Biochemist: The target is a CS domain-containing protein from the Schistosomatidae, possibly just one domain of it, and the binder is a nanobody.

Target: MAYSSRDDNSVVPNYALDTSLATNKLRITIQIHGLKSSTILEFHKKLIPKLYKKASNGEIVFHLSNDGFLFEFHGLDTLKDCNYRLHVNKLPGTLDNKRSQLIVREDAVEIILIKIDDSSWSSVLSEGLHIIENEKK

Starting nanobody: QLQLVESGGGLVQAGGSLRLSCTASGSTQDMGWFRQGPGKEREFVAVIWQYFKEMYYVDSVKGRFTISRDNAKNTLYLQMNSLKSEDTAVYYCAASVYANTQAEHYWGKGTRVTVSS

Structure prediction before any mutation:
Amino acid sequence: MAYSSRDDNSVVPNYALDTSLATNKLRITIQIHGLKSSTILEFHKKLIPKLYKKASNGEIVFHLSNDGFLFEFHGLDTLKDCNYRLHVNKLPGTLDNKRSQLIVREDAVEIILIKIDDSSWSSVLSEGLHIIENEKK
Amino acid sequence: QLQLVESGGGLVQAGGSLRLSCTASGSTQDMGWFRQGPGKEREFVAVIWQYFKEMYYVDSVKGRFTISRDNAKNTLYLQMNSLKSEDTAVYYCAASVYANTQAEHYWGKGTRVTVSS
Repeated sequence: MAYSSRDDNSVVPNYALDTSLATNKLRITIQIHGLKSSTILEFHKKLIPKLYKKASNGEIVFHLSNDGFLFEFHGLDTLKDCNYRLHVNKLPGTLDNKRSQLIVREDAVEIILIKIDDSSWSSVLSEGLHIIENEKK
Repeated sequence: QLQLVESGGGLVQAGGSLRLSCTASGSTQDMGWFRQGPGKEREFVAVIWQYFKEMYYVDSVKGRFTISRDNAKNTLYLQMNSLKSEDTAVYYCAASVYANTQAEHYWGKGTRVTVSS
């Protein structure tokens, strides 16, 4: 679809890395000042009810790959000029798509990454993320 | 595979208390309890959501049951007070492990609770 070719005003967000939850969990915190959320409780007849937070003044795209991820934020309302893109590859090992996740909260988004082999993220913490950049920026 | 092992069931008089335990063999995200009474379908009892540290209960047990979790021991608990005959059931531990668009769901084999009048 040609609409994606008009996404050239997205910028790389400010972010922080830590492993304070556990050495095998990389937490990437993306600051989005003014981000608001709604709490959603989904009932299922035969499954544990799901609780999550959904951004109420923006739209999030989040896709995991084996060695990276794509995060996009497209602001709405009070954040309509706030557009972020964080596209990462070359992470060591293979990501565990079943245990890795994105969590929305007030003023921030948290991405929690875990590898299939459950190994440490120490090297990424010290070396940082390999970000795929758009040259026209 | 994640394994869930329940314990703590038994026979108890109405008005009494029991504490159920469920030990998980590995990390989980959301955990909860279901139960299946005689001639009934399995029904939701309680859930604890790991990241939000929130709990939710079916109305019939609210105020009487308390769900809790010890993350260091990978153990889920259900404290059941003021038990009624209607609480007689096999109690099942459940866990969910989520990815972005998919989840895996795990069940224990159950522990029997019989409430006598």

Where is the site?

Structural biologist: It centres on the target's Leu47, Ile48, Pro49 and Leu51, with Leu41 and Phe43 alongside. Around this hydrophobic surface lie basic residues, including Lys50, Lys98 and Arg99. All structures and binding outcomes here are computed, and none is measured. Numbering is sequential along each chain, with no antibody scheme.

Biochemist: Is the first trial, M31D with Y56W, likely to gain or lose affinity?

Structural biologist: It is predicted to gain, and becomes the current lead. Just past CDR2, Trp56 keeps the tyrosine's contacts with target Leu41 and Phe43 and adds Pro49, although binder Trp49 leaves target Lys50. Position 31 only grazes target Ile48 either way. The larger ring plausibly buries more hydrophobic surface, but neither substitution is tested alone.

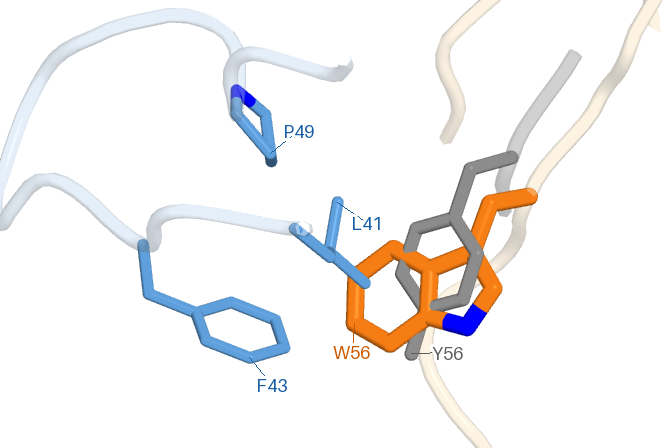
Y56W, with the old side chain gray, the new one orange, and target Leu41, Phe43 and Pro49 blue. Only one of the repeated predictions is pictured each time, with dashes for its possible hydrogen bonds; some don't hold up in repeat predictions, and the text doesn't count them.

Biochemist: Should Y98D, in CDR3, count as a gain of binding?

Structural biologist: Yes, a large predicted gain, and it joins the current lead. Tyr98 rests against target Lys50, whereas Asp98 hydrogen-bonds to it through the backbone and lies against target Lys98. Binder Asp30 also gains a salt bridge to that same Lys50. A small acid probably suits this basic patch better than a bulky ring.

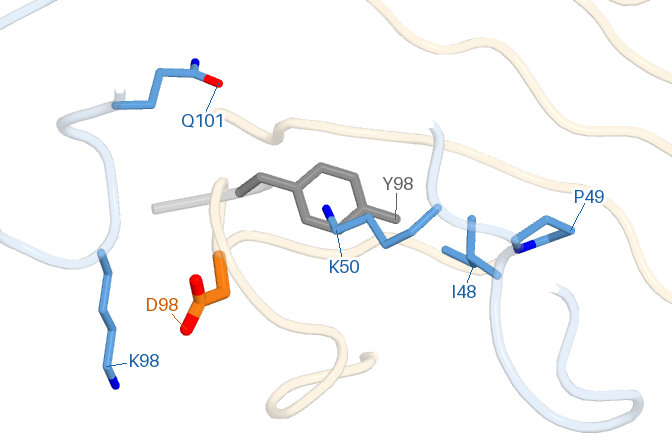
Y98D among target Lys50, Lys98 and Gln101.

Biochemist: In your view, is Y51N with F52E a gain or a loss?

Structural biologist: A gain in the model, so both CDR2 substitutions are carried forward. Tyr51 meets target Ile103, Glu110 and Ile112; Asn51 keeps Ile112 and hydrogen-bonds to target Lys25 and Gln101. Glu52 retains the phenylalanine's contacts with target Leu51 and Ile103 and also bonds to Gln101, while both backbones bond to target Arg105. This polar network may explain the pair's advantage.

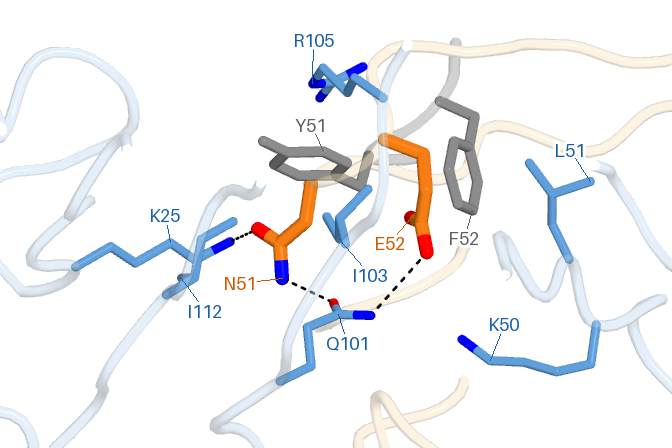
Y51N and F52E with target Lys25, Gln101, Ile103 and Arg105.

Biochemist: Is W49R with D98N favourable or unfavourable for binding?

Structural biologist: Strongly unfavourable, by prediction. Trp49 spans target Leu41, Pro49, Lys50 and Leu51, while Arg49 holds only Leu51, and the nanobody shifts. Asn98 still touches target Lys98 but lacks the charge. Lost ring packing and a more positive binder could both contribute.

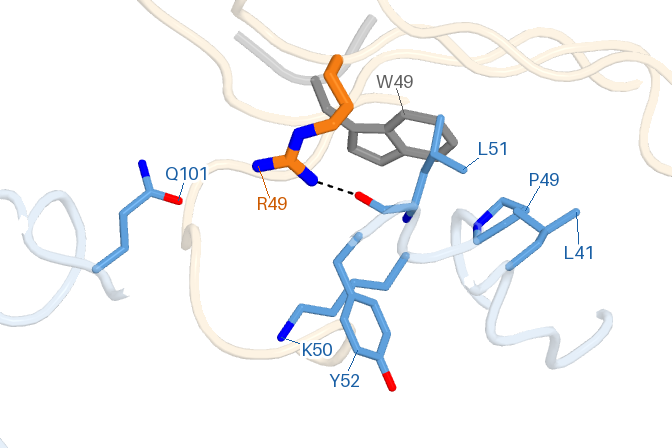
W49R beside target Leu41, Pro49, Lys50 and Leu51.

Biochemist: How do you assess the affinity of V47L?

Structural biologist: It is expected to fall sharply. Framework Val47 fits against target Ile48 and Pro49, but leucine keeps only the proline, and binder Asp30 loses its salt bridge. Both side chains are hydrophobic, so size or branching seems to be the issue.

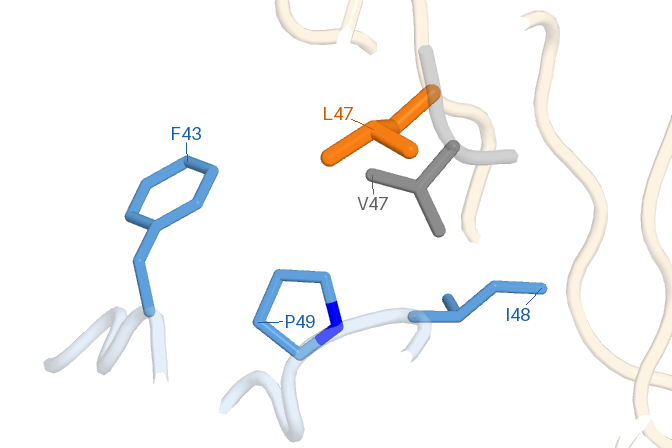
V47L near target Phe43, Ile48 and Pro49.

Biochemist: Does N100R with E104F qualify as a gain of binding?

Structural biologist: No, it is a large predicted loss, with no reliable placement on the target. In the current lead, Asn100 hydrogen-bonds to the backbone of target Asn97, Lys98 and Ser100, and Glu104 pairs with that lysine's charge. Adding a base and removing an acid here is probably costly.

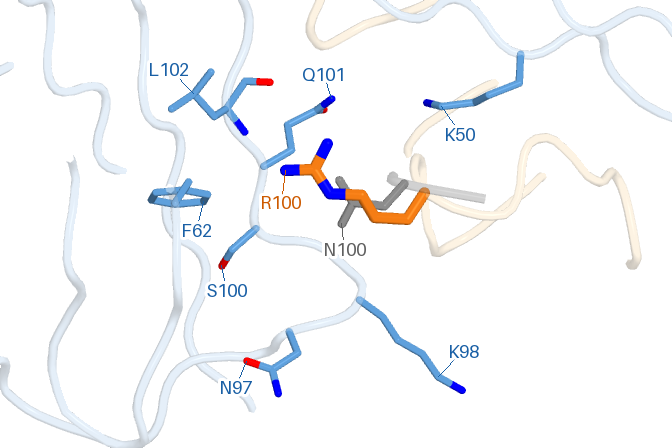
N100R laid onto the earlier pose, with target Asn97, Lys98 and Ser100.

Biochemist: Would you call S27Y with A94F a gain or a loss?

Structural biologist: A heavy loss, as modelled. In CDR1, Ser27 skims the target, while Tyr27 settles against target Arg99. At the base of CDR3, Phe94 meets target Pro49 instead of the alanine's partner, Ile48, and the binder's Asp30 salt bridge disappears. Either ring might crowd the interface.

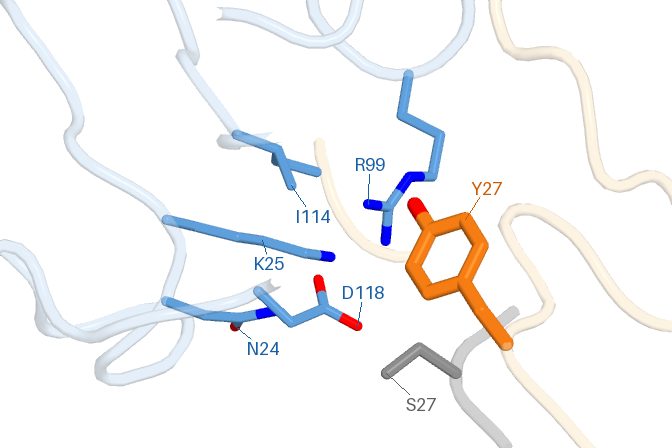
S27Y near target Asn24, Arg99 and Asp118.

Biochemist: State whether N100I is favourable or unfavourable.

Structural biologist: It is computed to be very unfavourable. Ile100 lies against target Ser100 and Gln101, and its backbone bonds to target Lys50, but the asparagine's bonds to the target backbone vanish. A hydrocarbon side chain cannot replace them, which suggests the amide anchors CDR3.

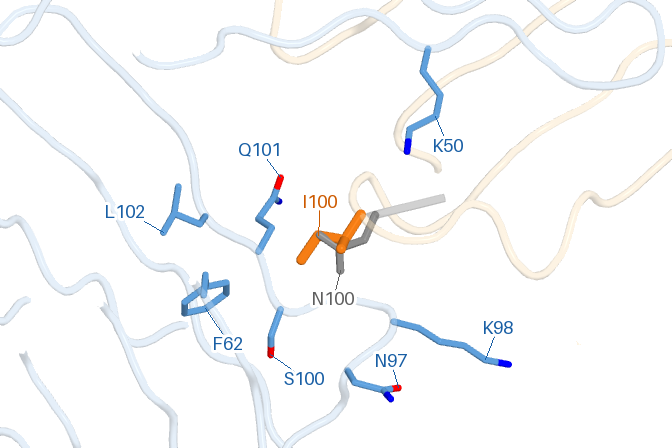
N100I with target Lys50, Ser100 and Gln101.

Biochemist: Is E54S with Q102F likely to raise or lower affinity?

Structural biologist: It lowers predicted affinity greatly. Ser54 gives up the glutamate's salt bridge to target Lys53 and most of its contact with target Leu51. In CDR3, Phe102 still touches the target but lacks the glutamine's hydrogen bonds to the backbone of target Glu42 and Ile48. Either polar loss could matter.

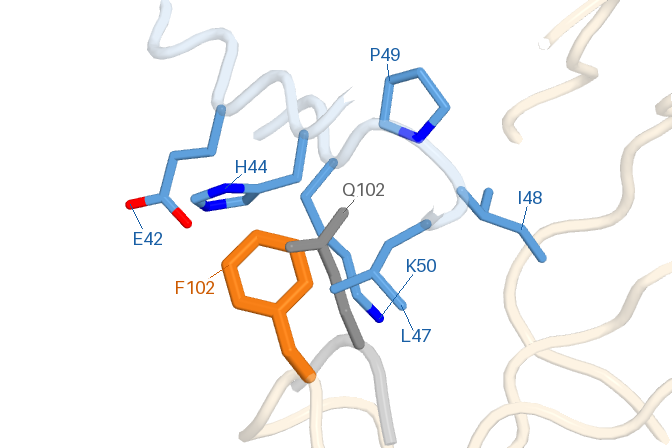
Q102F beside target Glu42, His44 and Lys50.

Biochemist: Should W49L with Q102L be considered a gain?

Structural biologist: No, predicted binding is far worse, and the model finds no convincing complex. Leucines offer neither Trp49's broad ring nor Gln102's amide. Both original residues hydrogen-bond to the target backbone, so hydrophobicity alone seems insufficient for this pair.

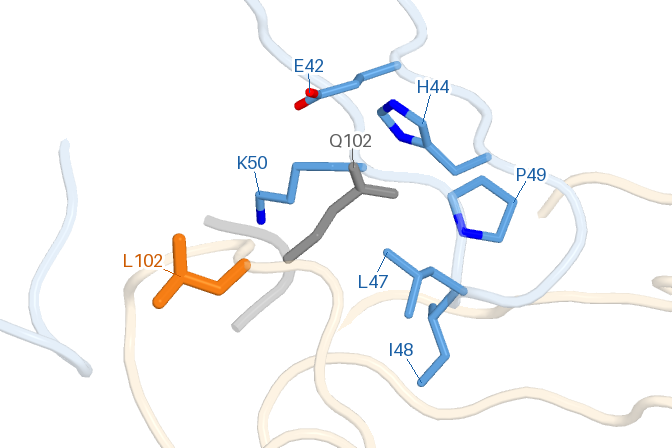
Q102L laid onto the earlier pose, with target Glu42, Leu47 and Ile48.

Biochemist: Do you see V97L with Q102I as a gain or a loss?

Structural biologist: A large loss in the prediction. Position 97 only brushes target Lys98 and Arg99, before and after. Ile102 keeps contact with target Leu47 and Lys50 but drops the glutamine's hydrogen bonds. That makes position 102 the likelier cause, though it is not isolated.

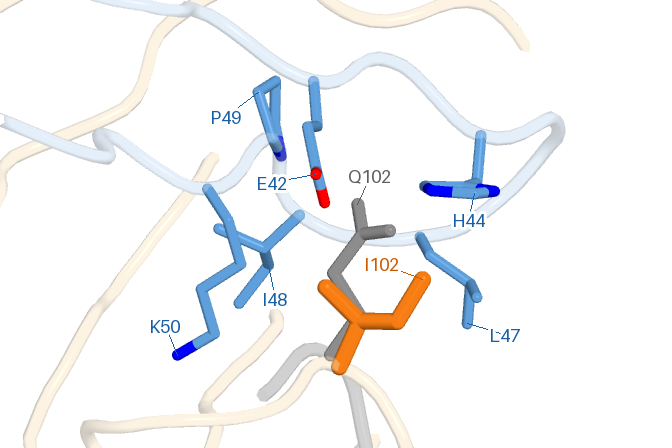
Q102I among target His44, Leu47 and Lys50.

Biochemist: Is E52D with A99D favourable or unfavourable?

Structural biologist: Markedly unfavourable as computed, and the pose is uncertain. Aspartate may be too short to keep Glu52's bond to target Gln101. Binder Ala99 nestles against target Arg99 and Gln101, its backbone bonded to target Lys50 and Lys98, so an acid may not fit despite the positive neighbours.

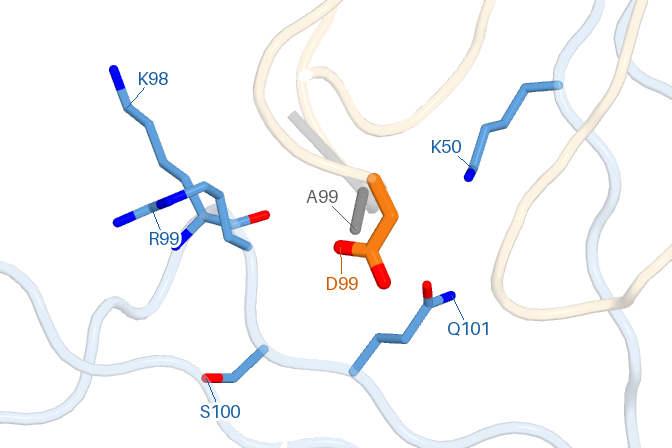
A99D laid onto the earlier pose, with target Lys98, Arg99 and Gln101.

Biochemist: Assess whether V47L with D98E gains or loses affinity.

Structural biologist: It is expected to lose a great deal, with no dependable pose to inspect. Glutamate lengthens the acid that sits against target Lys98. However, V47L alone already does badly beside target Ile48 and Pro49, so the effect of D98E stays unclear.

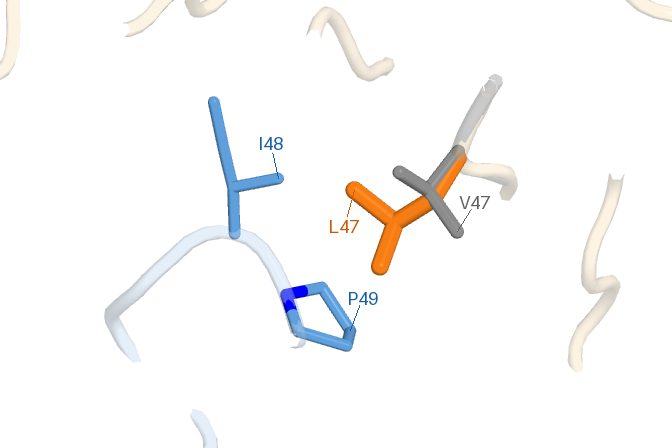
V47L laid onto the earlier pose, with target Ile48 and Pro49.

Biochemist: Is Q29M a gain-of-binding substitution?

Structural biologist: No, modelled binding drops steeply. In CDR1, Gln29 lies along target Arg99 and hydrogen-bonds to its backbone, while Met29 merely grazes target Gln101. Binder Asn51 also loses contacts with target Lys25, Gln101 and Ile112, so the glutamine may help seat the neighbouring loop.

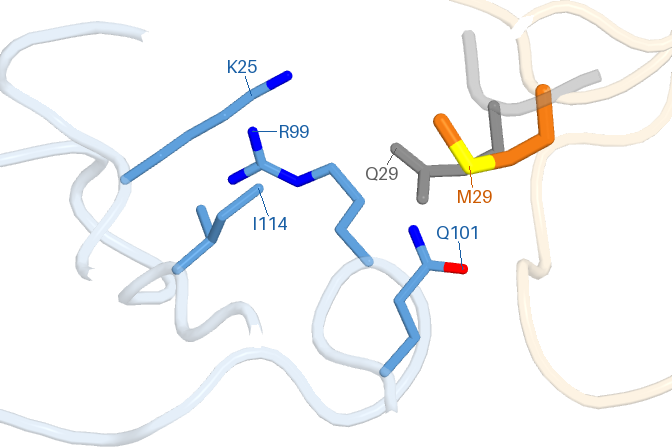
Q29M near target Lys25, Arg99 and Gln101.

Biochemist: What is your view of A94L, gain or loss?

Structural biologist: A severe predicted loss, without a trustworthy pose. Ala94 sits against target Ile48, apparently with little spare room. Crowding would also fit the earlier trial that places phenylalanine there.

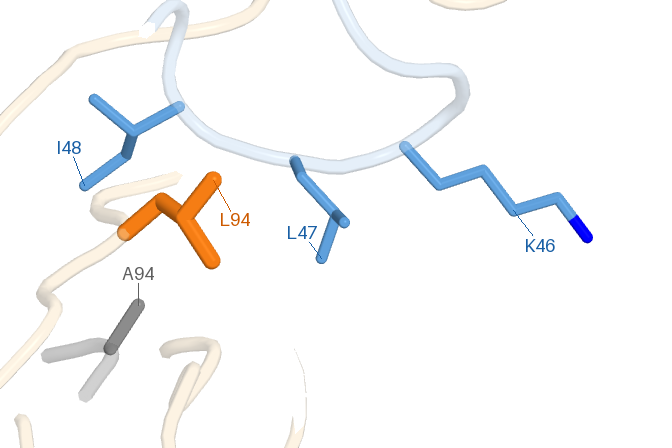
A94L laid onto the earlier pose, with target Lys46, Leu47 and Ile48.

Biochemist: State whether E52D with E54S helps or hurts binding.

Structural biologist: It is predicted to hurt considerably. Both glutamates lean on target Leu51, which the shorter replacements hardly reach. Position 52 also loses its bonds to target Gln101 and Arg105, and position 54 its salt bridge to target Lys53. Since Asp52 remains acidic, reach may matter alongside charge.

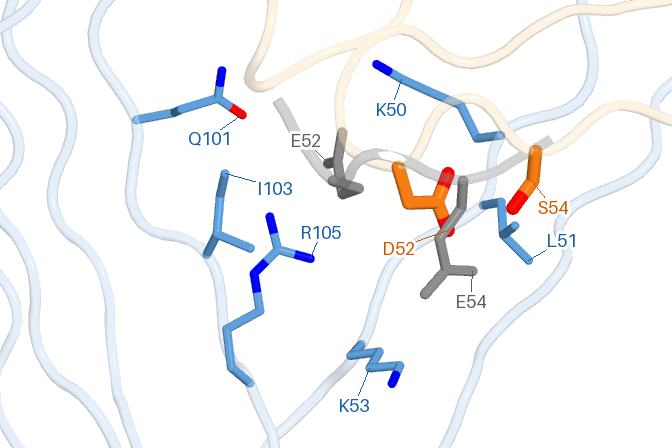
E52D and E54S with target Leu51, Lys53, Gln101 and Arg105.

Biochemist: Is affinity likely to rise or fall for S27I with E54R?

Structural biologist: It falls a long way in the model. Ile27 loses even the serine's faint contacts. Arg54 still touches target Leu51 but cannot form the salt bridge to target Lys53. The charge reversal is a plausible cause, though position 54 never changes alone.

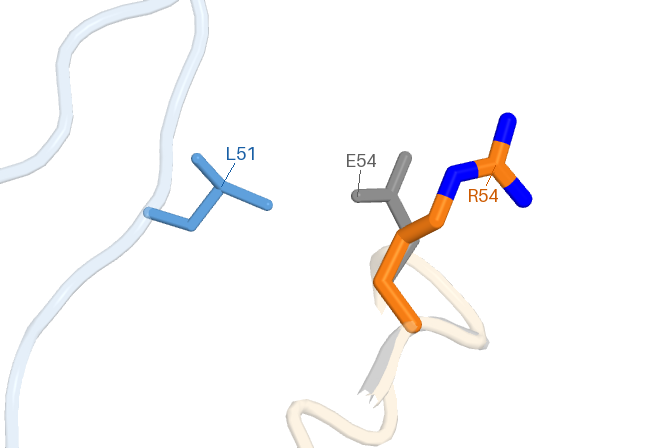
E54R beside target Leu51, with the old binder laid onto the new pose.

Biochemist: Should D30E be counted as a gain?

Structural biologist: No, it is a large computed loss, and the nanobody cannot be placed with confidence. Asp30 forms a salt bridge with target Lys50. Glutamate keeps the charge, so its extra methylene presumably upsets the geometry, but no reliable contacts show how.

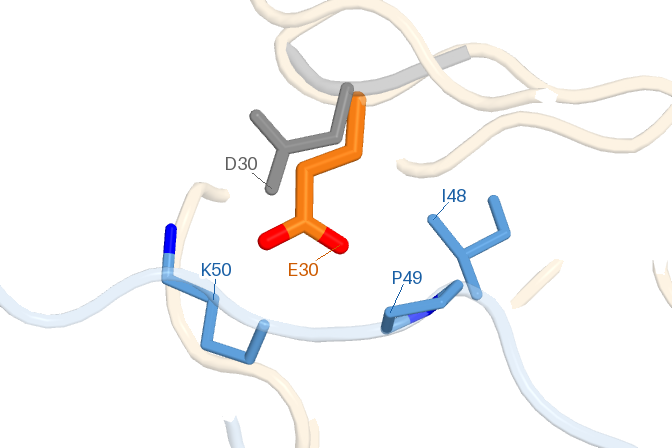
D30E laid onto the earlier pose, with target Ile48, Pro49 and Lys50.

Biochemist: Which design ranks best overall?

Structural biologist: The one carrying M31D, Y51N, F52E, Y56W and Y98D. It is predicted to bind far better than the start, with a confidently modelled interface.

Its sequence: QLQLVESGGGLVQAGGSLRLSCTASGSTQDDGWFRQGPGKEREFVAVIWQNEKEMWYVDSVKGRFTISRDNAKNTLYLQMNSLKSEDTAVYYCAASVDANTQAEHYWGKGTRVTVSS

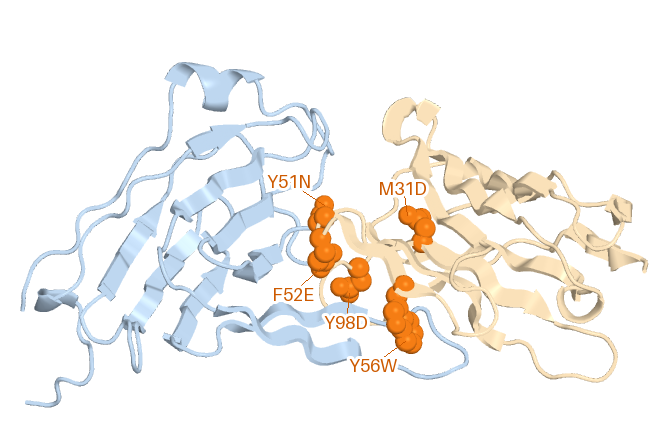
The whole final complex, target pale blue and binder pale orange, with side chains that differ from the start as orange spheres.

Biochemist: What does this target want from a binder?

Structural biologist: The predictions favour a closely fitted hydrophobic centre. Binder Phe34, Phe44, Trp49 and Trp56 lay aromatic rings over the surface around target Ile48 and Pro49, while Val47 and Ala94 stay compact.

Around that centre they favour acids facing lysines: binder Asp30 at target Lys50, Glu54 at target Lys53, and Asp98 and Glu104 at target Lys98. Binder Asn51 and Glu52 supply polar partners for target Gln101, and the amides of binder Gln29, Asn100 and Gln102 hold the target's backbone.

They disfavour extra bulk at binder positions 47 and 94, hydrophobic replacements for those amides, and new arginines near the basic rim, although the evidence on arginines and on position 102 comes only from paired substitutions. Side-chain length appears to matter too, since even V47L and D30E each bring a large predicted loss.